The target is a bacterial glutaredoxin.

Target sequence: MQRDLEKVLQSIDEDVKKHPVILYMKGTKLMPVCGFSSQVIAVLNSLGIDFETRNILDDEDLRAAIKVYSDWPTLPQLYVNAEFVGGCDIVIELFESGELEQIISKQSV

Starting nanobody, numbered sequentially along the chain: QVQLVESGGGLVQAEGSLRLSCLVSGDVPKKGLMGWYRQAPGKQREFVARILWTGWTSYADSVRGRFTISKDNSKKTLYLQMGSLQPEDTAVYYCRLETPDDYWGQGTQVTVSS

A model of the two together, with the target as the first chain:
Amino acid sequence: MQRDLEKVLQSIDEDVKKHPVILYMKGTKLMPVCGFSSQVIAVLNSLGIDFETRNILDDEDLRAAIKVYSDWPTLPQLYVNAEFVGGCDIVIELFESGELEQIISKQSV
Amino acid sequence: QVQLVESGGGLVQAEGSLRLSCLVSGDVPKKGLMGWYRQAPGKQREFVARILWTGWTSYADSVRGRFTISKDNSKKTLYLQMGSLQPEDTAVYYCRLETPDDYWGQGTQVTVSS
Repeated sequence: MQRDLEKVLQSIDEDVKKHPVILYMKGTKLMPVCGFSSQVIAVLNSLGIDFETRNILDDEDLRAAIKVYSDWPTLPQLYVNAEFVGGCDIVIELFESGELEQIISKQSV
Repeated sequence: QVQLVESGGGLVQAEGSLRLSCLVSGDVPKKGLMGWYRQAPGKQREFVARILWTGWTSYADSVRGRFTISKDNSKKTLYLQMGSLQPEDTAVYYCRLETPDDYWGQGTQVTVSS
């Protein structure tokens, strides 16, 4: 453990609370490195919403900590209103059903 | 591994009610997308209801207002409360748990007579 895991987890918690929509991913918003991250970017862009990204390839402590924070073993990870929503497959399923847009807008179905 | 077992199905008259249960056993992940699907004879399996770990719920249009999905984490059980049942609700009902892996139960038969 190179950095204190508790401090990295606290930083993640502050980040997801600060940004209404934030995506932890491989690559950047303009240059996604993997197909799963690219698909989630495309979904968010099609909804026309502002979102923040974090590139876990630049930060091994973040890469390890985000999996602990969410208790989810893979990337990408989408957070909406400080809550983990899912990875690529769940995000796409929710998008295709129209549920993702409702979750982002805090509308109940 | 994770195993899903549905129960609570049976024969019920139109306008009746049933409560389906889905017991989740094994090394159960804390997070997953849980849901109910159904398949009538000769038809494709269709979405009925789902619940995120955040508590967000969603329903197919055909069941909205009549069915309620819920879960009890202490009992590791997913529920579907079905009210105002109609003959077109007749199907095998399946429980699903979606993690990075995808788990399905064996199904429970619901038959609604007119």

All structures here are computer models of the nanobody with its target, and the binding outcomes are predicted from them, not measured.

## Variant 1: W56F

W56F ranks lower than the starting design, which remains the incumbent. The binder's Trp56, in CDR2, lies against target residues Gln102, Ile103, Gln107 and Ser108. Phenylalanine is still aromatic, but it is smaller and lacks the indole NH. The variant cannot be placed reliably on the target, so its contacts are unknown, though the result suggests that an aromatic ring alone is not enough here.

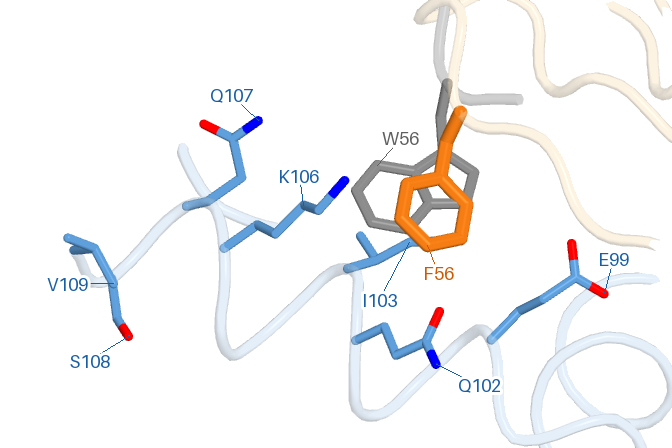
W56F beside target residues Gln102, Ile103, Gln107 and Ser108, with the old side chain in gray, the new one in orange and the target's residues in blue. Each close-up shows one of several predicted models, with close polar atoms joined by dashes; the text follows the consensus of the predictions, so the two can differ.

## Variant 2: K31R

K31R leaves the ranking essentially unchanged and is not carried forward. In CDR1, Lys31 hydrogen-bonds to the backbone of the target's Ser70 and rests against Ser70, Trp72 and Phe84. Arginine reproduces all of this. Both side chains have a long hydrocarbon stem and a positive tip, so either can plausibly line the aromatic rings while reaching the backbone.

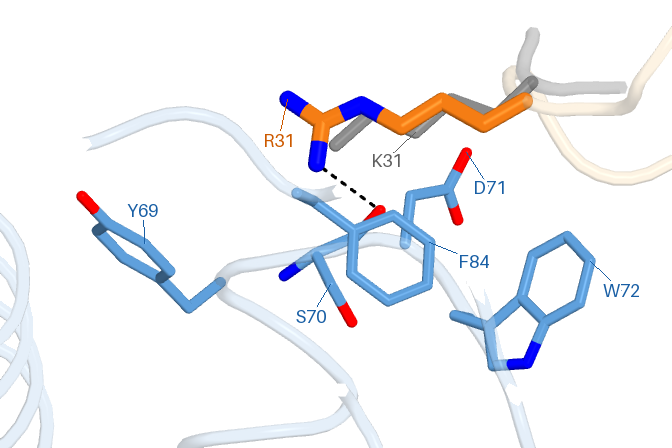
K31R with target residues Ser70, Trp72 and Phe84.

## Variant 3: L33V

L33V is predicted to destabilize the complex severely and is dropped. Leu33 of CDR1 makes a hydrophobic contact with Ile90, on a target helix, whereas the valine variant yields no dependable model of binding. Valine is shorter and branches next to the backbone, so it may simply fail to reach Ile90.

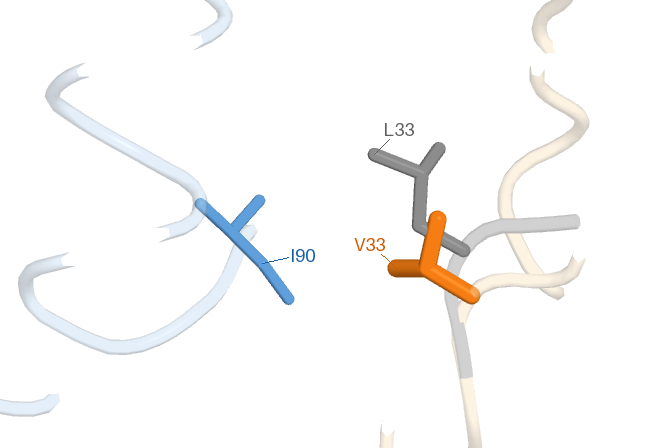
L33V with the target's Ile90.

## Variant 4: P100N

P100N ranks far lower, and the starting design stays. Pro100 in CDR3 sits against Trp72 and Pro73 in a target loop. With asparagine, the position of the binder becomes uncertain. Proline offers a nonpolar ring that suits tryptophan, and it also restricts its own backbone. A flexible, polar replacement gives up both properties, and either could matter.

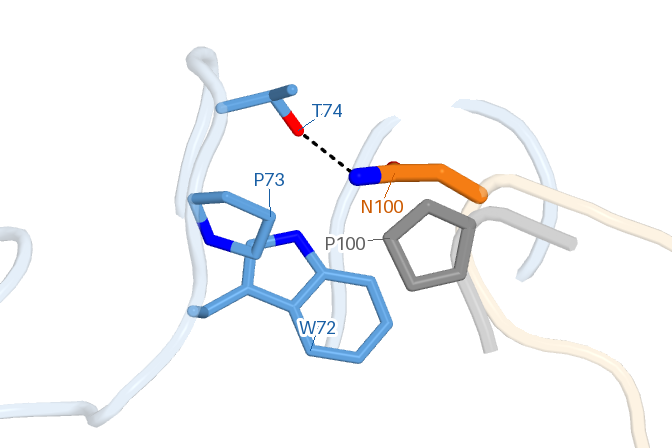
P100N with target residues Trp72, Pro73 and Thr74.

## Variant 5: L52F

L52F is expected to hurt binding badly and is set aside. Leu52 in CDR2 only grazes the target's Val85 and Ile103, which might look like room for a larger hydrophobic group. Yet phenylalanine gives no trustworthy arrangement of the complex. Its rigid ring may be too bulky, since light contact does not guarantee usable space.

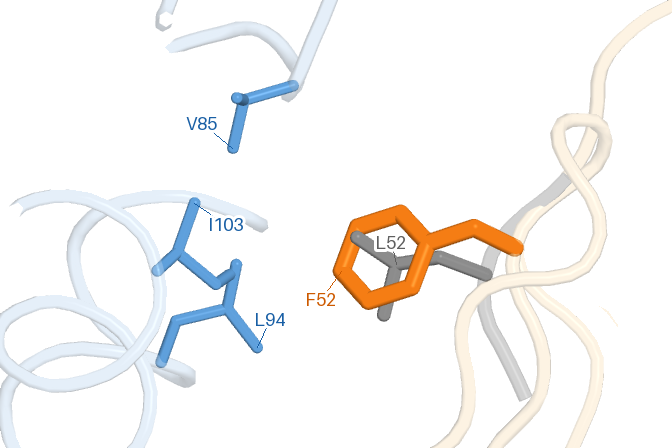
L52F with target residues Val85, Leu94 and Ile103.

## Variant 6: S58G

S58G ranks higher and becomes the incumbent. Ser58 in CDR2 leans on the target's Glu99 and hydrogen-bonds to it, while glycine hardly meets that residue. The binder's Arg50 also stops nestling against the target's Glu93, although their salt bridge persists.

The lost contacts do not explain the gain. Removing the side chain may relieve crowding near Glu99 or let the backbone relax. A hydrogen bond at an interface can be worth little, because both partners could otherwise bond to water.

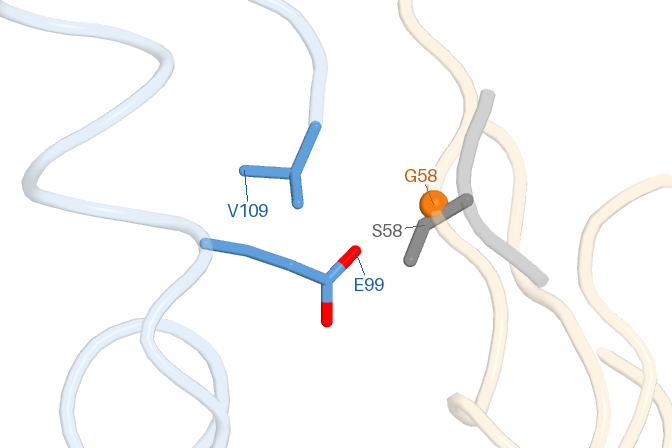
S58G with target residues Glu99 and Val109.

## Variant 7: T54N/E98R

T54N/E98R ranks far below the incumbent, and neither substitution is kept. Thr54 in CDR2 touches Glu83 on a target strand, and the binder's Glu98 in CDR3 sits near the like charge of the target's Glu93. Arginine could in principle turn that repulsion into attraction, but no reliable complex emerges. Its bulk, the change at position 54, or both could be responsible.

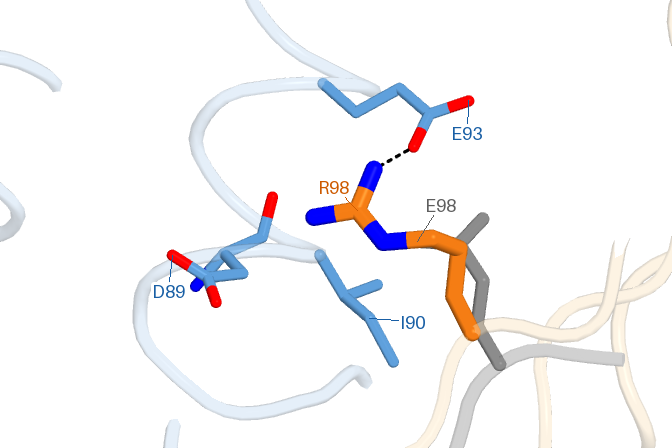
E98R with target residues Asp89, Ile90 and Glu93.

## Variant 8: G58T

G58T is predicted to be strongly destabilizing, so Gly58 stays. Glycine merely skims the target's Glu99. Threonine brings back a hydroxyl and adds a methyl group, and the binding arrangement can no longer be modeled with confidence. With glycine ahead of serine and threonine far behind, this position appears to favor as little side chain as possible.

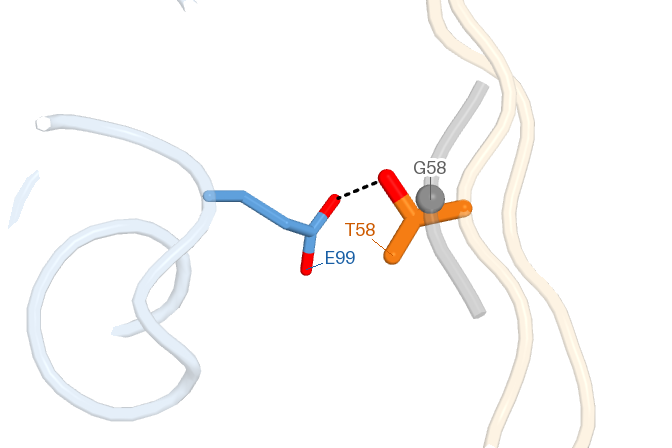
G58T with the target's Glu99.

## Variant 9: R96H/E98N

R96H/E98N is expected to hurt considerably and is not adopted. Arg96 in CDR3 forms a salt bridge with the target's Glu93, which the shorter, mostly neutral histidine scarcely reaches. Asn98 removes the repulsion from Glu93, hydrogen-bonds to it and touches the target's Ile90. The binder's Leu33 and Leu52 gain contact with the target's Glu93 and Val85, respectively, but the binder's Asp102 now brings its own negative charge near Glu93.

The lost salt bridge and the new repulsion plausibly outweigh the gains, though the effects of the two substitutions cannot be separated.

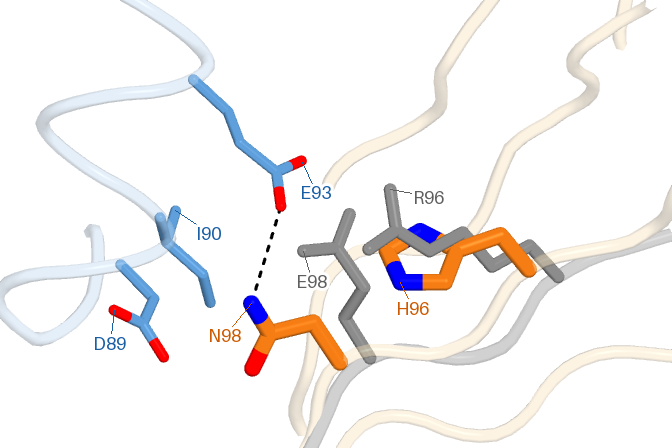
R96H/E98N with target residues Asp89, Ile90 and Glu93.

## Variant 10: P29S/E98L

P29S/E98L is predicted to stabilize the complex, and this variant takes over as the incumbent, keeping Gly58. Pro29 in CDR1 has no consistent contact with the target, whereas Ser29 settles against the target's Trp72. In CDR3, Leu98 removes the negative charge near the target's Glu93 and lies along Asp89 and Ile90.

Leucine makes chemical sense beside an isoleucine flanked by acids, and serine may free CDR1 to approach Trp72. Because they arrive together, neither can be given the credit alone.

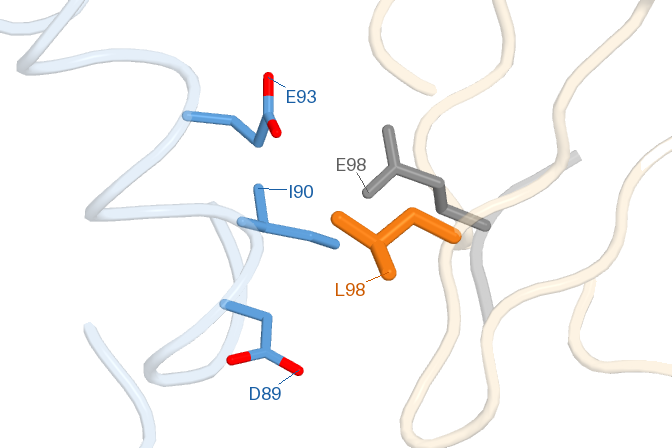
E98L with target residues Asp89, Ile90 and Glu93.

## Variant 11: L98D

With L98D the design ranks much lower, and leucine is retained. Leu98 covers the target's Asp89 and Ile90, while the aspartate variant has no well-defined position on the target. Aspartate probably pays twice, losing hydrophobic contact and placing a negative charge near Asp89 and Glu93. This single substitution supports leucine over an acid here, though it does not reveal what Ser29 contributes.

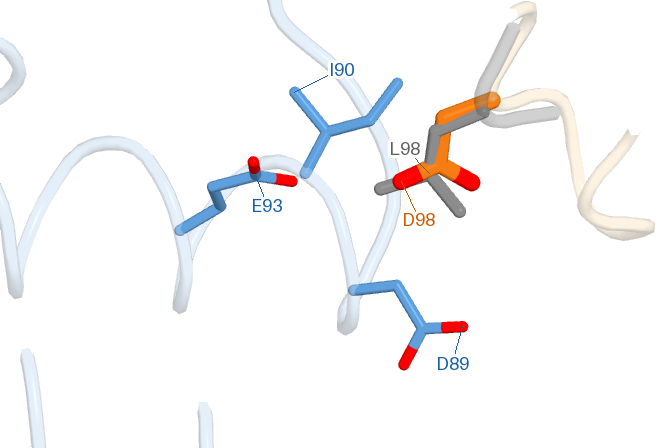
L98D with target residues Asp89, Ile90 and Glu93.

## Variant 12: L52I

L52I is expected to help and joins the incumbent. Leu52 only brushes the target's Val85, Ile90 and Ile103, whereas isoleucine rests against the target's Leu94. Nearby, the binder's Trp56 gains a hydrogen bond to the target's Glu99. The binder's Arg50 loses its hydrogen bond to the target's Ser97, and Trp53 loses its bond to the backbone of the target's Phe84.

Leucine and isoleucine are the same size and differ in where they branch. Given the result with phenylalanine, this hydrophobic patch seems to reward a better shape more than added volume.

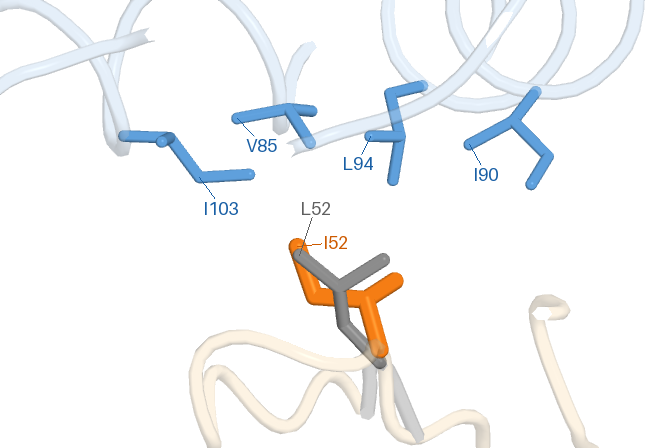
L52I with target residues Val85, Ile90, Leu94 and Ile103.

## Variant 13: R50K

R50K ranks far lower, so the incumbent keeps Arg50. This CDR2 arginine forms salt bridges with the target's Glu93 and Glu99 and lies against Glu99. Lysine preserves these interactions and adds a hydrogen bond to the target's Ser97. The binder's Trp53 regains its bond to the Phe84 backbone, while Trp56 loses its bond to Glu99.

These contacts do not readily account for so large a drop. Arginine's broad, flat guanidinium group may span the two glutamates with better geometry than lysine's compact tip.

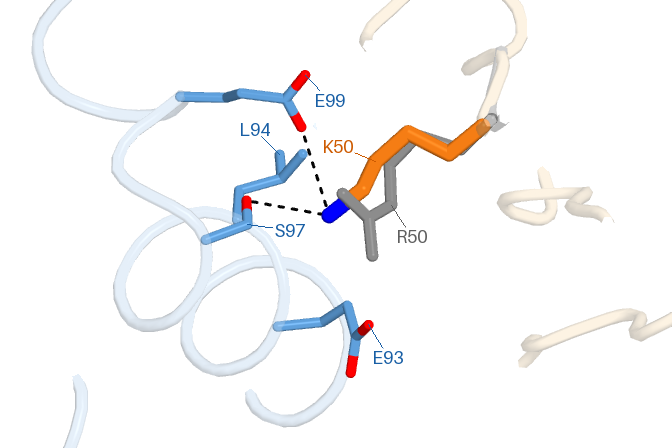
R50K with target residues Glu93, Leu94, Ser97 and Glu99.

## Variant 14: W53L

W53L makes no clear difference to the ranking, and Trp53 stays. This CDR2 tryptophan rests on the target's Phe84, while leucine touches both Phe84 and Trp72. The binder's Ser29 loses contact with Trp72, and its Lys31 shifts from lying against the target's Ser70 and Trp72 to touching Asp71. The gains and losses may cancel, and a hydrophobic side chain here apparently need not be aromatic.

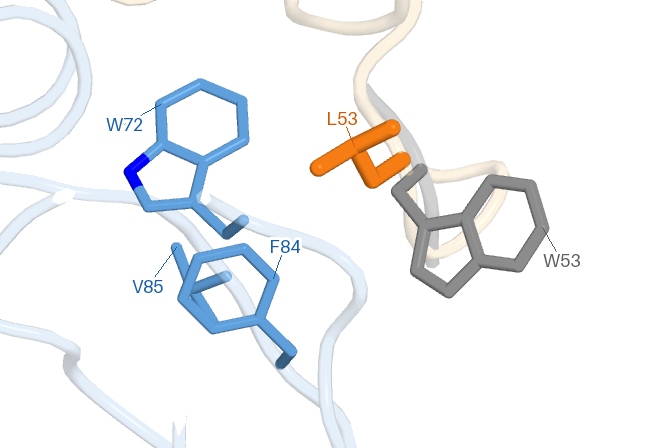
W53L with target residues Trp72, Phe84 and Val85.

## Variant 15: K31S

K31S is predicted to destabilize the complex markedly and is discarded. Like Lys31, serine hydrogen-bonds to the backbone of the target's Ser70 and touches Phe84, but it no longer lies against Ser70 or Trp72. The binder's Ser29 also loses the target's Trp72, and Leu33 loses the target's Glu93. The hydrogen bond alone is evidently insufficient, which points to the length or charge that lysine and arginine share.

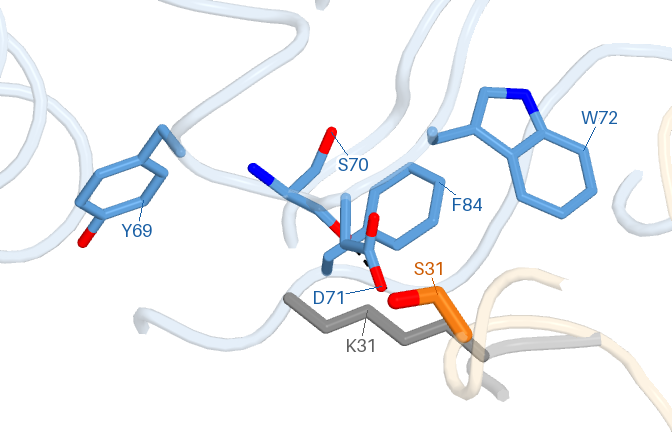
K31S with target residues Ser70, Trp72 and Phe84.

## Variant 16: W56R/T99D

W56R/T99D ranks far beneath the incumbent, which is unchanged. Trp56 hydrogen-bonds to the target's Glu99 and covers Gln102 and Ile103. Arginine gives up Gln102 but keeps Ile103, lies against Glu99 in a salt bridge, and hydrogen-bonds to the backbone of the target's Gln107. In CDR3, the binder's Thr99 lightly touches the target's Trp72 and Asp89, while aspartate only skims Trp72.

Farther away, Trp53 recovers its bond to the Phe84 backbone, but the binder's Ser29, Lys31 and Leu33 lose their respective packing against the target's Trp72, Ser70 and Glu93. Losing the broad indole would fit the W56F result, but an added acid near the target's Asp89 could also be at fault.

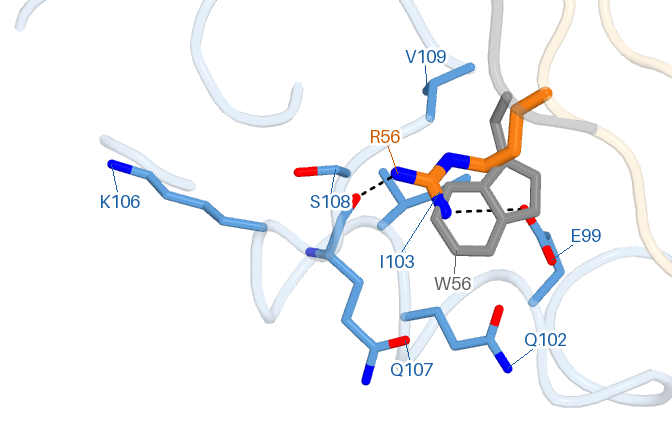
W56R with target residues Glu99, Gln102, Ile103 and Gln107.

## Variant 17: K31Q

K31Q is expected to hurt substantially, and Lys31 remains. Glutamine keeps the hydrogen bond to the backbone of the target's Ser70 and the contacts with Trp72 and Phe84, but no longer rests against Ser70 itself. The binder's Ser29 and Pro100 lose touch with the target's Trp72 and Thr74, respectively.

Both neutral replacements at position 31 rank far lower, while arginine holds level. Positive charge may therefore matter, perhaps through attraction to the aromatic rings, although both neutral residues are also shorter.

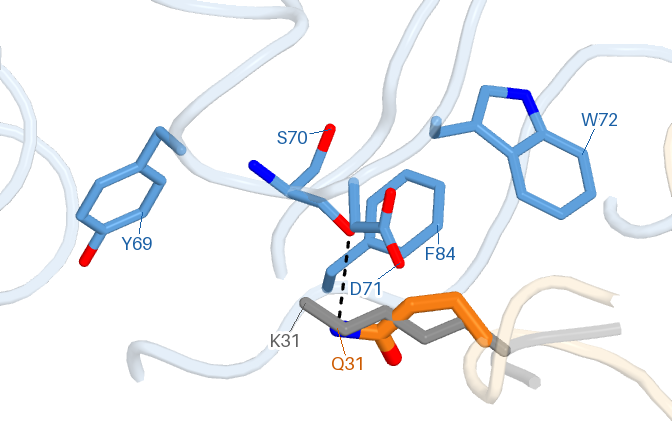
K31Q with target residues Ser70, Trp72 and Phe84.

## Variant 18: G58S/R96V

G58S/R96V ranks far lower and is not kept. Serine returns where glycine just grazes the target's Glu99, and valine cannot form the salt bridge that the binder's Arg96 makes with the target's Glu93. The modeled complex is too uncertain to show new contacts. Serine has already ranked below glycine, and both variants lacking Arg96 fare poorly, but Arg96 is never changed alone, so its share remains an inference.

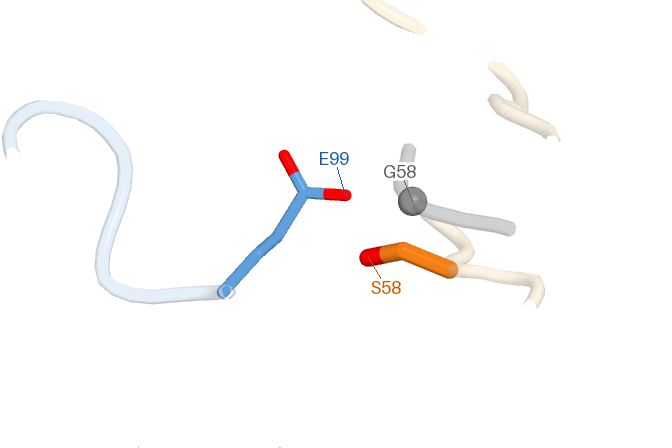
G58S with the target's Glu99.

## The resulting design

The best design is the incumbent from variant 12, carrying P29S/L52I/S58G/E98L. It ranks far higher than the starting nanobody, and its interface is modeled with confidence.

Final sequence: QVQLVESGGGLVQAEGSLRLSCLVSGDVSKKGLMGWYRQAPGKQREFVARIIWTGWTGYADSVRGRFTISKDNSKKTLYLQMGSLQPEDTAVYYCRLLTPDDYWGQGTQVTVSS

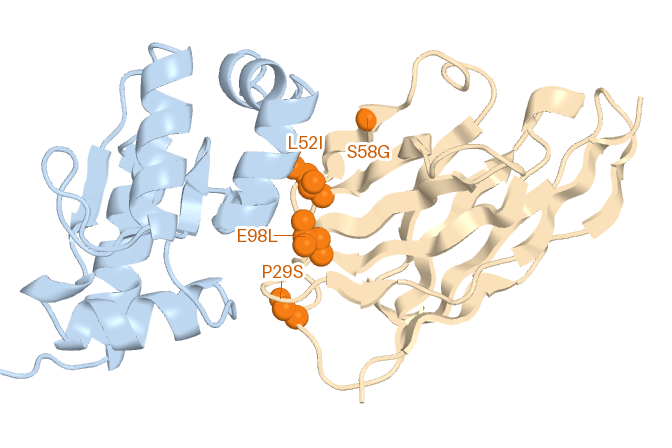
The whole final complex, with the target in pale blue, the binder in pale orange and the side chains that differ from the start as orange spheres.

## What this target wants from a binder

At the target's acidic Glu93 and Glu99, the predictions favor arginine at binder position 50, and probably at 96. The binder's framework Tyr37, never varied, also hydrogen-bonds to Glu93. Beside Glu99, glycine is preferred at binder position 58, and tryptophan at 56, where it also covers the target's Gln102 and Ile103.

Around the target's Ile90 and Leu94, the models favor well-fitted aliphatic side chains: leucine at binder positions 33 and 98, and isoleucine at 52. At the target's Ser70, Trp72 and Phe84, they favor a long, positive side chain at 31 and proline at 100, and accept tryptophan or leucine at 53. The binder's Ser29 touches Trp72 and hydrogen-bonds to the backbone of the target's Asp71, though its own contribution is untested.

The predictions argue against an acid at 98, a shorter side chain at 33, a bulky ring at 52, added bulk at 58, lysine at 50, and short, neutral residues at 31. Across these variants, they reward close fit and suitable charge more consistently than extra hydrogen bonds.